Biochemist: The target is a diacylglycerol/lipid kinase family protein from Weissella confusa: MAKKMHYTFFVNPAARSGKSMVVWGEVEQFLKSTGVAFDSRLSTAPGELRKWAYQYAKYEDSADRQLVVVGGDGSLNEVINGLLLIQKEVSHWLIFQRDQETILHVLTVSQGRL

The starting binder is a nanobody, numbered sequentially: QVKLQESGGGLVQPGGSLRLSCASSVPFFGILLNGWYRQAPGKQRELVAGIYPSGRTDYADSVKGRFTISRDDAKNTVFLQMNSLTTEDTAVYYCNAAVLEPGGLGQYWGQGTQVTVSS

The predicted pose of the binder on its target:
Amino acid sequence: MAKKMHYTFFVNPAARSGKSMVVWGEVEQFLKSTGVAFDSRLSTAPGELRKWAYQYAKYEDSADRQLVVVGGDGSLNEVINGLLLIQKEVSHWLIFQRDQETILHVLTVSQGRL
Amino acid sequence: QVKLQESGGGLVQPGGSLRLSCASSVPFFGILLNGWYRQAPGKQRELVAGIYPSGRTDYADSVKGRFTISRDDAKNTVFLQMNSLTTEDTAVYYCNAAVLEPGGLGQYWGQGTQVTVSS
């Protein structure tokens, strides 16, 4: 009966002086242990997160998917900006708001009213 | 629906200790992260301590060495031992959990417990 969620992680490994990769390592290890469906992409250059977010909003998003950003505020802003190009509604909440260093952002992306 | 209940707050003198507890109303296979946050009057809510499924812990610099987070997975309870308290630790302390649920990642907060450090 339960809906099976697929999680997509956009990870900026350089964010917060590499702390983003530490957080991602803990999350990935846990996800593998639970067997939930997920995929991940690790950025290597500025602007990739925005491009991926646009492509996600246009081609990949569905009621059975959830987008998670691992990175700081700049990474979140890139992703939000990419999603907004497709007029997606975005709400988000923070899993890890560490003291000035690493923020893990969980996004709820939904279809805007058409 | 996950519900979190904090306990253990109160009034304590500087240098004293308190132990906070946070009990979850249900077990979940997917508790991704437990944490304690605090909010002092006029300030933003800040992370105090967190514990990962692996047992790895993280602390705010302001509490490192004085506070210890721990978790009893069998009882779905997370604890915060607070030692060497100062007036700067006065705040409402909130328990937080990030949980994998069938409908997606959820985040849950307790209602908070007041900690007051005063001579």
């Amino acid at each position: 009966m339960a809906k099976k969620m697929h999680y997509t992680f956009f990870v900026n490994p350089a964010a917060r002086s590499g702390k983003s990769m530490v957080v991602w390592g803990e999350v990935e290890q846990f996800l593998k242990s639970t067997g939930v469906a997920f995929d991940s992409r690790l950025s290597t250059a500025p602007g990739e997160l925005r491009k991926w977010a646009y492509q996600y909003a246009k081609y990949e998003d569905s009621a059975d998917r959830q987008l998670v950003v691992v990175g700081g505020d700049g990474s979140l802003n890139e992703v939000i900006n990419g999603l907004l190009l497709i007029q997606k509604e975005v709400s988000h909440w923070l899993i890890f708001q560490r003291d000035q260093e690493t923020i893990l952002h969980v996004l709820t992306v939904s279809q805007g009213r058409l | 629906q996950v519900k979190l209940q904090e306990s253990g707050g109160g009034l304590v003198q500087p240098g004293g200790s308190l132990r906070l507890s946070c009990a979850s109303s249900v077990p979940f296979f997917g508790i991704l992260l437990n944490g304690w946050y605090r909010q002092a009057p006029g300030k933003q809510r800040e992370l105090v301590a967190g514990i990962y499924p692996s047992g790895r812990t993280d602390y705010a610099d302001s509490v490192k060495g004085r506070f210890t987070i721990s978790r009893d997975d069998a009882k779905n309870t997370v604890f915060l031992q607070m030692n060497s308290l100062t007036t700067e630790d006065t705040a409402v302390y909130y328990c937080n959990a990030a949980v994998l649920e069938p409908g997606g990642l959820g985040q849950y907060w307790g209602q908070g417990t007041q900690v007051t450090v005063s001579s």

Structural biologist: Every structure and binding outcome here comes from computation rather than measurement.

Biochemist: Binder Gly30 grazes target Phe30, Leu100 packs against target Tyr7, Phe30 and Leu31, Gly106 skims target Trp93, and Gln107 rests on it. Might p.Gly30Arg/p.Leu100Phe/p.Gly106Arg/p.Gln107Ala be expected to bind more poorly?

Structural biologist: No, binding should be similar, so the start remains our reference. Phe100 also reaches target Val36, while Ala107 loosens from Trp93, perhaps offsetting that gain.

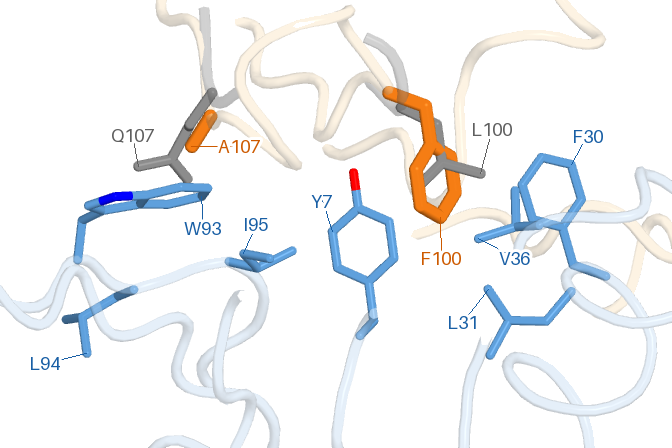
Mutations p.Leu100Phe/p.Gln107Ala near target Tyr7, Phe30 and Trp93, with old side chains gray, new ones orange and target residues blue. Throughout, dashed lines are the polar contacts of just the one model drawn; some don't hold up in repeat predictions, and the text doesn't count them.

Biochemist: Binder Leu33 lies on target Ile95 and Phe96, Leu100 on its hydrophobic patch, and Ile31 and Gly103 brush target Phe30 and Met5, respectively. Does p.Ile31Gln/p.Leu33His/p.Leu100Pro/p.Gly103Phe destabilize the association?

Structural biologist: Yes, it is predicted to be far less stable, with no reliable pose. Replacing both leucines probably sacrifices nonpolar packing, and proline may distort CDR3.

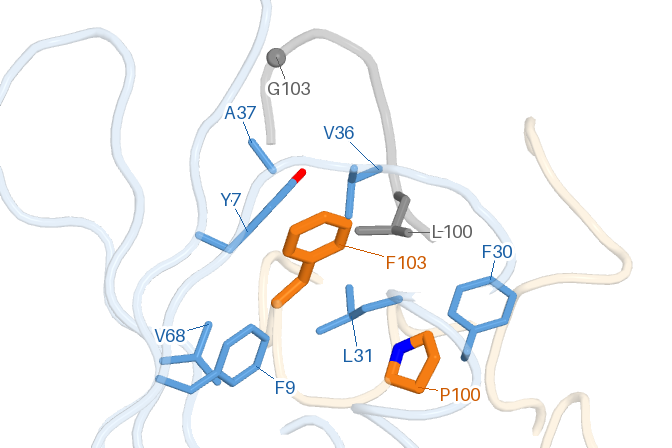
Mutations p.Leu100Pro/p.Gly103Phe, overlaid on the reference pose, near target Tyr7, Phe30 and Leu31.

Biochemist: Binder Leu32 contacts target Val27 and Phe30, Phe29 and Gly30 graze that phenylalanine, and Gln107 meets target Trp93. I need something at least as good as the reference. Does p.Phe29Ser/p.Gly30Arg/p.Leu32Phe/p.Gln107Ala qualify?

Structural biologist: Yes, it is predicted to match the reference, without replacing it. Phe32 adds target Leu104, suggesting room for a ring, while Ser29 and Arg30 stay peripheral.

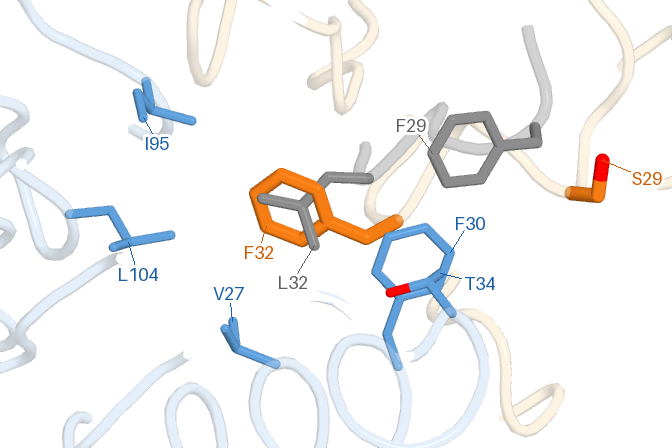
Mutations p.Phe29Ser/p.Leu32Phe near target Val27, Phe30 and Leu104.

Biochemist: Binder Tyr52 leans on target Glu26 and Pro102 on target Ala2, with Gly30 and Leu33 placed as before. Is p.Gly30Glu/p.Leu33His/p.Tyr52Arg/p.Pro102Arg predicted to be the better binder?

Structural biologist: No, it is predicted worse, and its placement is uncertain. Histidine at 33 may suit the greasy target Ile95 and Phe96 poorly, but three new charges confound that reading.

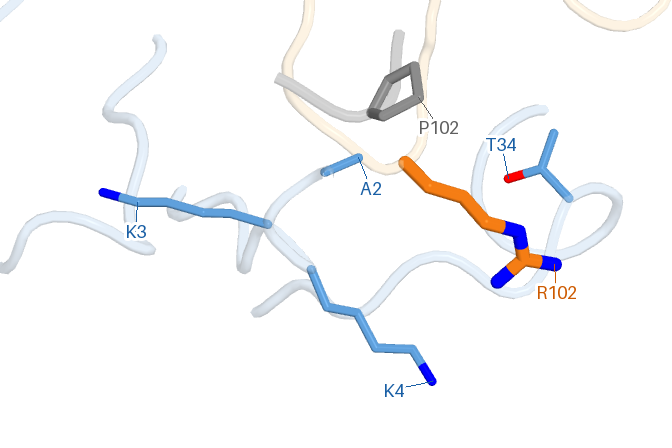
Mutation p.Pro102Arg near target Ala2, Lys3 and Lys4.

Biochemist: Binder Pro53 and Leu100 both touch target Phe30, Gly104 skims target Met5, Tyr7 and Gln66, and Gln107 meets target Trp93. Does p.Pro53Ser/p.Leu100Asn/p.Gly104Phe/p.Gln107Arg enhance affinity?

Structural biologist: No, predicted affinity drops sharply, and no convincing pose emerges. Small polar residues probably cover Phe30 badly, and a ring at 104 may crowd the loop.

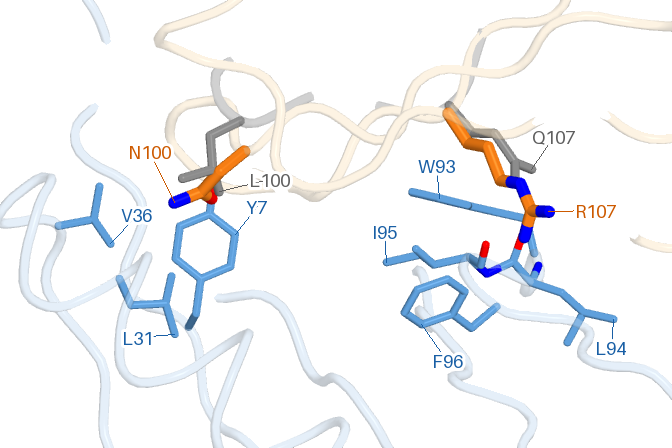
Mutations p.Leu100Asn/p.Gln107Arg, overlaid on the reference pose, near target Tyr7, Leu31 and Trp93.

Biochemist: Binder Arg56 forms a salt bridge with target Glu26, Leu32 covers target Val27 and Phe30, and Gly104 makes only glancing contacts. Should p.Leu32Ser/p.Arg56Tyr/p.Gly104Ala bind more poorly?

Structural biologist: Yes, much poorer binding is expected. The pose is unresolved, but losing a charge pair and a hydrophobic contact together is a plausible cause.

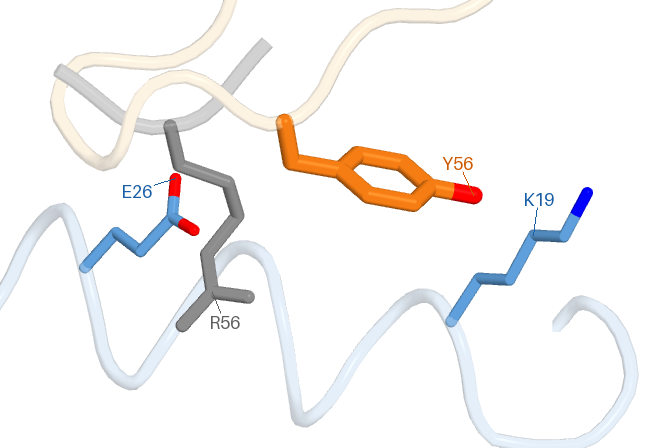
Mutation p.Arg56Tyr near target Lys19 and Glu26.

Biochemist: Binder Asn96 has no consistent partner, and Gly106 only brushes target Trp93. Does p.Asn96Tyr/p.Gly106Ile make the association less stable?

Structural biologist: Yes, modelled stability falls, with no dependable pose. The old contacts don't explain why; the added bulk might reshape CDR3.

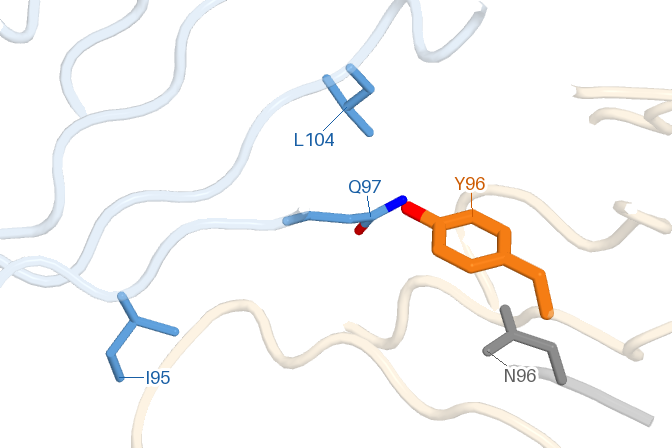
Mutation p.Asn96Tyr near target Ile95, Gln97 and Leu104.

Biochemist: Binder Pro53 sits on target Phe30, and Pro102 on target Ala2. Does p.Pro53Phe/p.Pro102Ala at least equal the reference?

Structural biologist: Yes, it is predicted to surpass it and becomes the new reference. Phe53 spans target Phe30 and Ser33, while Ala102 just grazes target Ala2 and Lys3. Wider coverage of the target helix may help, as may a freer CDR3; the two aren't separated.

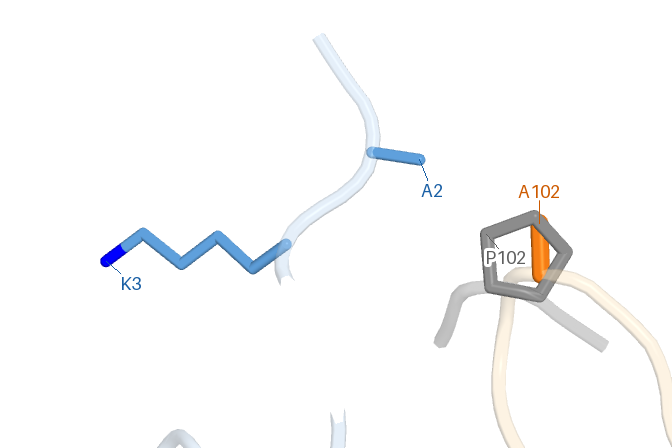
Mutation p.Pro102Ala near target Ala2 and Lys3.

Biochemist: Binder Asp58 pairs with target Arg98, Leu32 and Leu100 share target Phe30, and Gly106 skims target Trp93. Is p.Leu32Gly/p.Asp58Glu/p.Leu100Gln/p.Gly106Arg the better binder?

Structural biologist: No, it is predicted far worse and finds no clear pose. Glutamate keeps the charge, so stripping two hydrophobic side chains from around Phe30 is the likelier explanation.

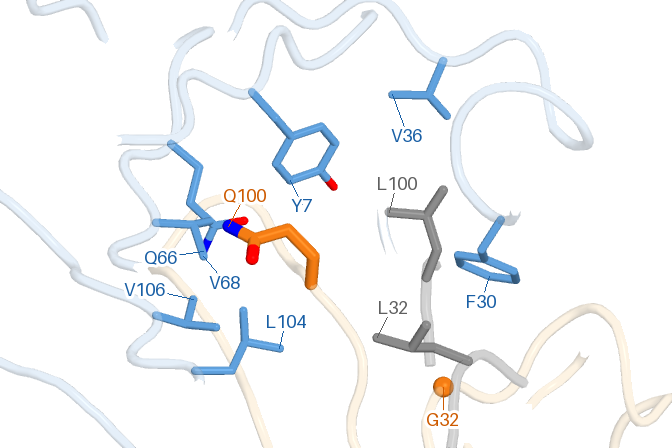
Mutations p.Leu32Gly/p.Leu100Gln, overlaid on the reference pose, near target Tyr7, Phe30 and Val36.

Biochemist: Binder Arg56 now lies against target Val22 and Glu26, and Gly104 grazes target Tyr7. Does p.Arg56Glu/p.Gly104Ala show enhanced affinity?

Structural biologist: No, the predicted affinity is diminished. Glu56 puts a negative charge beside target Glu26, which probably repels it. Ala104 makes little contact, though it could restrict the backbone.

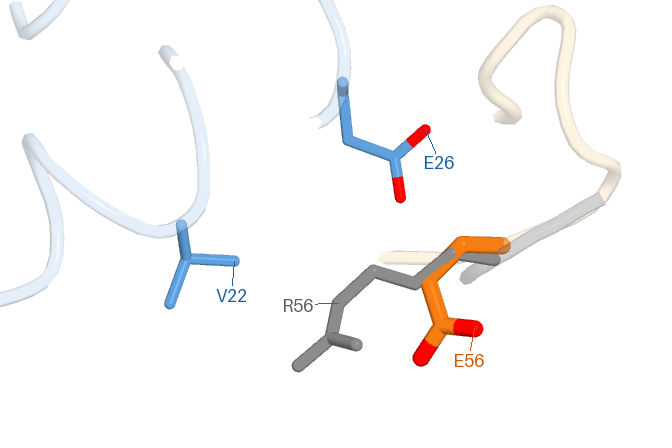
Mutation p.Arg56Glu near target Val22 and Glu26.

Biochemist: Binder Tyr52 touches target Glu26 and Phe96, and Ala98 target Ile95, while Gly30 and Leu32 keep their original contacts. Might p.Gly30Ala/p.Leu32His/p.Tyr52Phe/p.Ala98Leu bind more poorly?

Structural biologist: Yes, poorer binding is expected. Phe52 loses target Phe96, and His32 sets a polar ring against target Val27 and Phe30; either could be costly. Leu98 keeps the Ile95 contact.

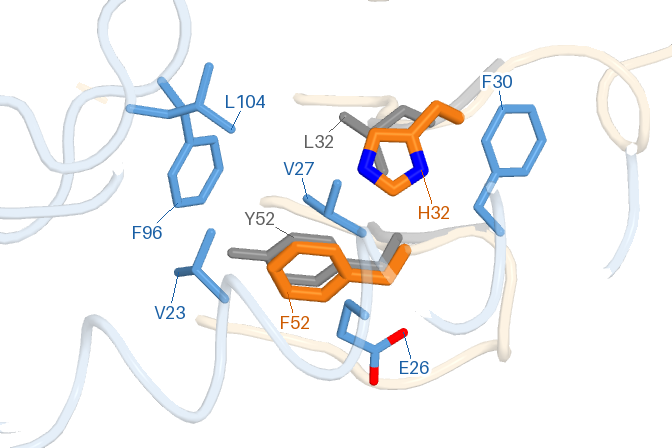
Mutations p.Leu32His/p.Tyr52Phe near target Glu26, Val27, Phe30 and Phe96.

Biochemist: Binder Phe53 and Leu100 flank target Phe30, Gly106 and Gln107 border target Trp93, and Gln107 hydrogen-bonds to the backbone of target Leu94. Does p.Phe53His/p.Leu100Phe/p.Gly106Arg/p.Gln107Ala destabilize the complex?

Structural biologist: No, computed stability is about the same, and the reference stays. His53 and Phe100 both retain Phe30, and Ala107 trades the hydrogen bond for contact with target Ile95. A flat ring may suffice at 53.

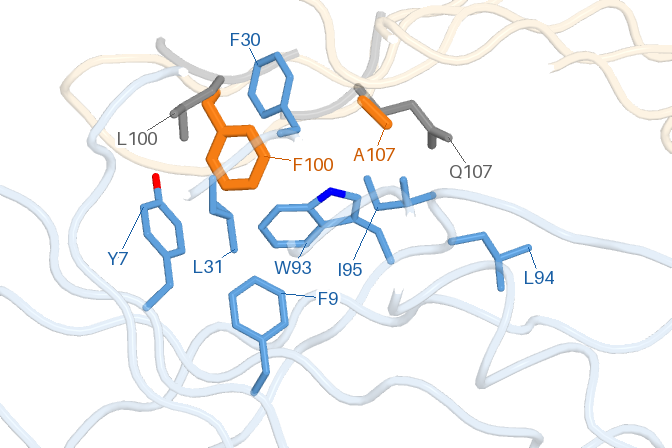
Mutations p.Leu100Phe/p.Gln107Ala near target Tyr7, Phe30, Leu94 and Ile95.

Biochemist: Binder Phe29 brushes target Phe30, Leu32 packs against target Val27 and Phe30, and Ala98 against target Ile95. Does p.Phe29Ser/p.Leu32Phe/p.Ala98Leu clear the bar set by the reference?

Structural biologist: Yes, it is predicted to exceed it, so we carry it forward. Phe32 extends to target Glu26, Leu98 stays on Ile95, and Ser29 remains marginal. Larger hydrophobic side chains may fill the interface better, but each mutation has also appeared in a mutant that brought no gain.

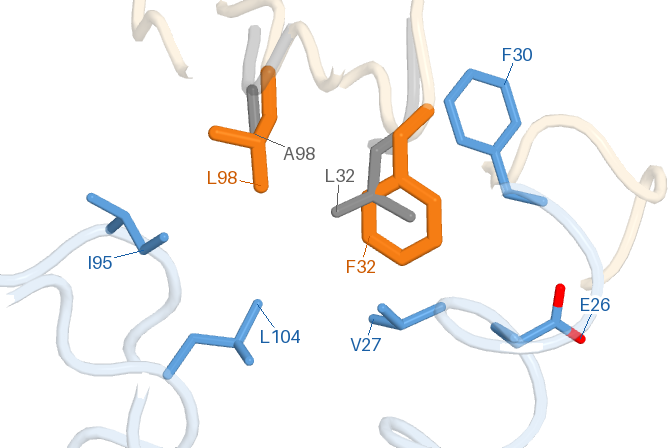
Mutations p.Leu32Phe/p.Ala98Leu near target Glu26, Val27, Phe30 and Ile95.

Biochemist: Binder Leu100 now contacts target Phe30 and Leu31, and Gly30 still skims target Phe30. Is p.Gly30Lys/p.Leu100Phe predicted to be better?

Structural biologist: No, it is predicted comparable, leaving the reference unchanged. Phe100 adds target Tyr7, Phe9 and Val27, while Lys30 hardly engages. Extra contacts need not mean a better prediction.

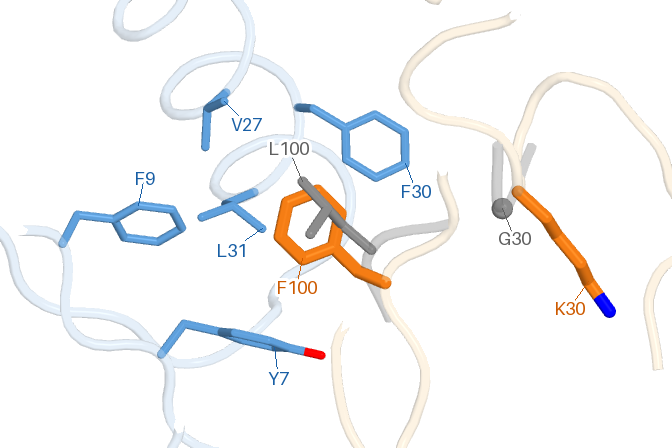
Mutations p.Gly30Lys/p.Leu100Phe near target Tyr7, Phe9, Val27 and Phe30.

Biochemist: Binder Phe53 covers target Gln29 and Phe30, and Leu105 nestles among target Tyr7, Trp93, Ile95 and Val106. Does p.Phe53Ile/p.Leu105Tyr enhance affinity?

Structural biologist: No, predicted affinity is greatly diminished. Ile53 loses Gln29, and Tyr105 keeps a backbone hydrogen bond to Tyr7 but stops packing against it and Trp93. Tyrosine may be too bulky for that niche, though either mutation could be responsible.

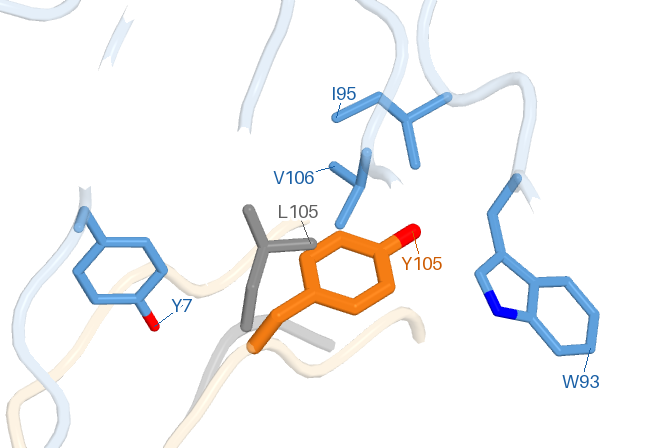
Mutation p.Leu105Tyr near target Tyr7, Trp93, Ile95 and Val106.

Biochemist: Binder Phe32, Phe53 and Leu100 all converge on target Phe30. Would you expect p.Phe32Val/p.Phe53Val/p.Leu100Trp to bind more poorly?

Structural biologist: Yes, it should bind far more poorly, and no pose is trustworthy. All three remain hydrophobic, so shape probably matters: valines may be too short and tryptophan too large.

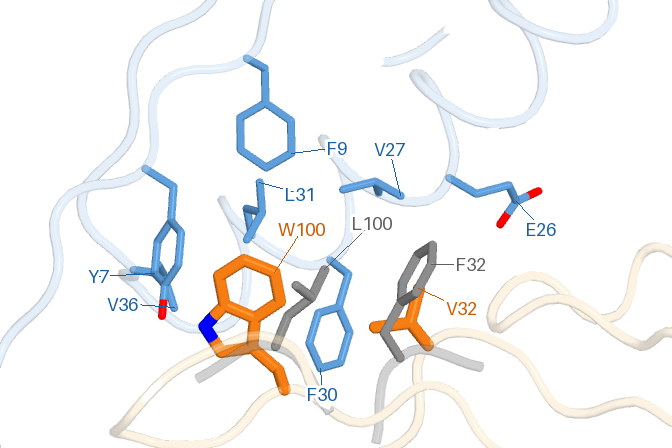
Mutations p.Phe32Val/p.Leu100Trp near target Tyr7, Val27, Phe30 and Leu31.

Biochemist: Binder Phe32 lies on the target helix, Leu33 on target Phe96, Asp58 pairs with target Arg98, and Gly104 hydrogen-bonds through its backbone to target Tyr7. Does p.Phe32His/p.Leu33His/p.Asp58Glu/p.Gly104Lys destabilize the association?

Structural biologist: Yes, predicted stability falls steeply. Both histidines and Glu58 keep the old contacts, but binder residues 101 and 104 lose their hydrogen bonds to Tyr7. Lysine may disturb the loop, and histidines may be too polar here.

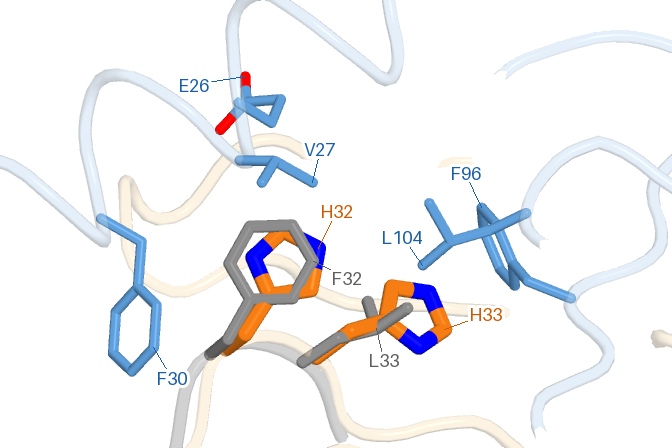
Mutations p.Phe32His/p.Leu33His near target Val27, Phe30 and Phe96.

Biochemist: Binder Leu100 touches target Phe30 and Leu31, Glu101 makes a backbone hydrogen bond with target Tyr7, Gly103 grazes target Lys3 and Met5, and Gly106 has no steady partner. Is p.Leu100Phe/p.Glu101Ser/p.Gly103Ser/p.Gly106Arg at least as good as the reference?

Structural biologist: Yes, it is predicted better and becomes the reference. Phe100 adds target Tyr7, Phe9 and Val27, Ser101 keeps the hydrogen bond, and Ser103 and Arg106 contribute little or no contact. Phe100 had the same partners earlier without a gain, so the accompanying mutations may matter, perhaps through loop shape.

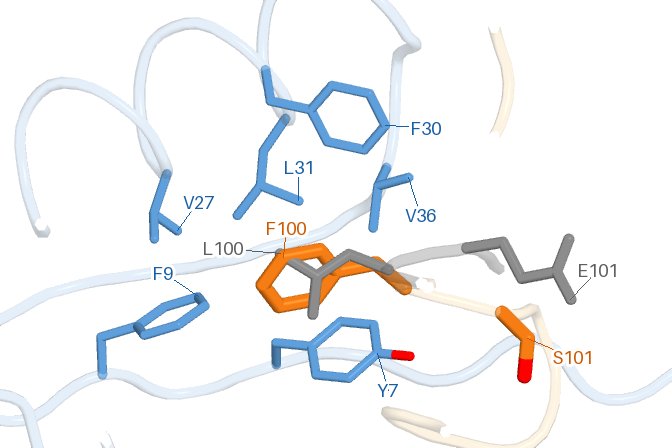
Mutations p.Leu100Phe/p.Glu101Ser near target Tyr7, Phe9, Val27 and Phe30.

Biochemist: Binder Ser54 hydrogen-bonds to target Glu26, Tyr59 has a backbone hydrogen bond with target Arg98, and Ser103 brushes target Met5. Is p.Ser54Ile/p.Tyr59Met/p.Ser103Ile the better binder?

Structural biologist: No, it is predicted worse. Met59 and Ile103 preserve the old contacts, but Ile54 can only lean on Glu26, so the lost hydrogen bond is the likeliest cause.

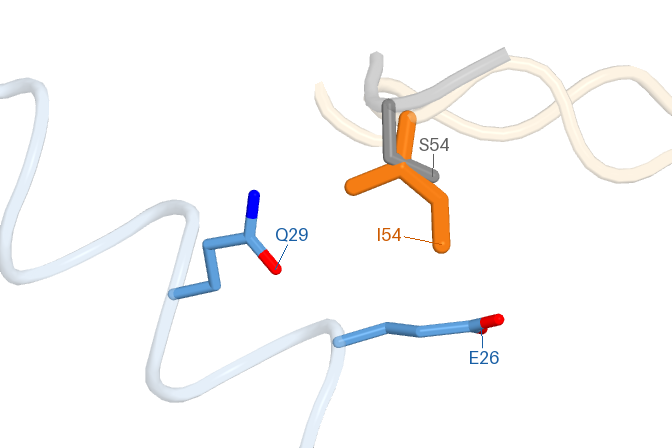
Mutation p.Ser54Ile near target Glu26 and Gln29.

Biochemist: Which design is best overall?

Structural biologist: The one combining p.Pro53Phe/p.Pro102Ala, p.Phe29Ser/p.Leu32Phe/p.Ala98Leu and p.Leu100Phe/p.Glu101Ser/p.Gly103Ser/p.Gly106Arg. It is predicted to bind far better than the start, with a moderately confident interface. Its sequence is: QVKLQESGGGLVQPGGSLRLSCASSVPFSGIFLNGWYRQAPGKQRELVAGIYFSGRTDYADSVKGRFTISRDDAKNTVFLQMNSLTTEDTAVYYCNALVFSASGLRQYWGQGTQVTVSS

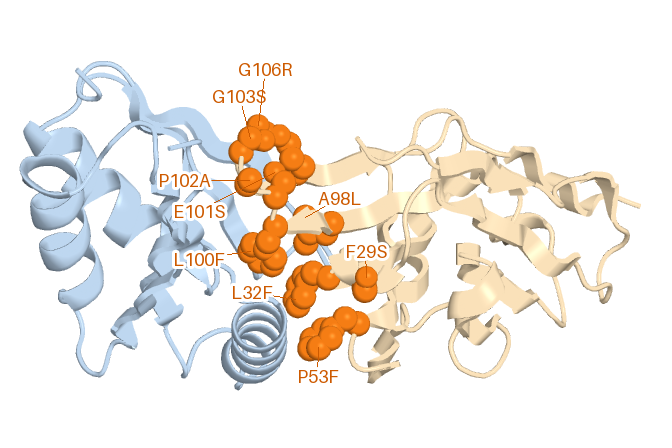
The whole final complex, with the target pale blue, the binder pale orange and side chains that differ from the start as orange spheres.

Biochemist: What does this target want from a binder?

Structural biologist: The predictions favor hydrophobic cover around target Phe30, best supplied here by phenylalanines at binder positions 32, 53 and 100. They favor leucines at 33, 98 and 105 against target Phe96, Ile95 and Val106, and glycine at 104, where the CDR3 backbone hydrogen-bonds to target Tyr7. Target Glu26 suits binder Tyr52, Ser54 and Arg56, and target Arg98 suits binder Asp58. Binder positions 29 and 30 appear tolerant.

Since the mutations came in groups, the cautions are inferences. The predictions argue against small or polar residues at 32 and 100, histidine at 33, branched aliphatic residues at 53 and 54, negative charge at 56, any side chain at 104, and oversized rings such as tryptophan at 100 or tyrosine at 105.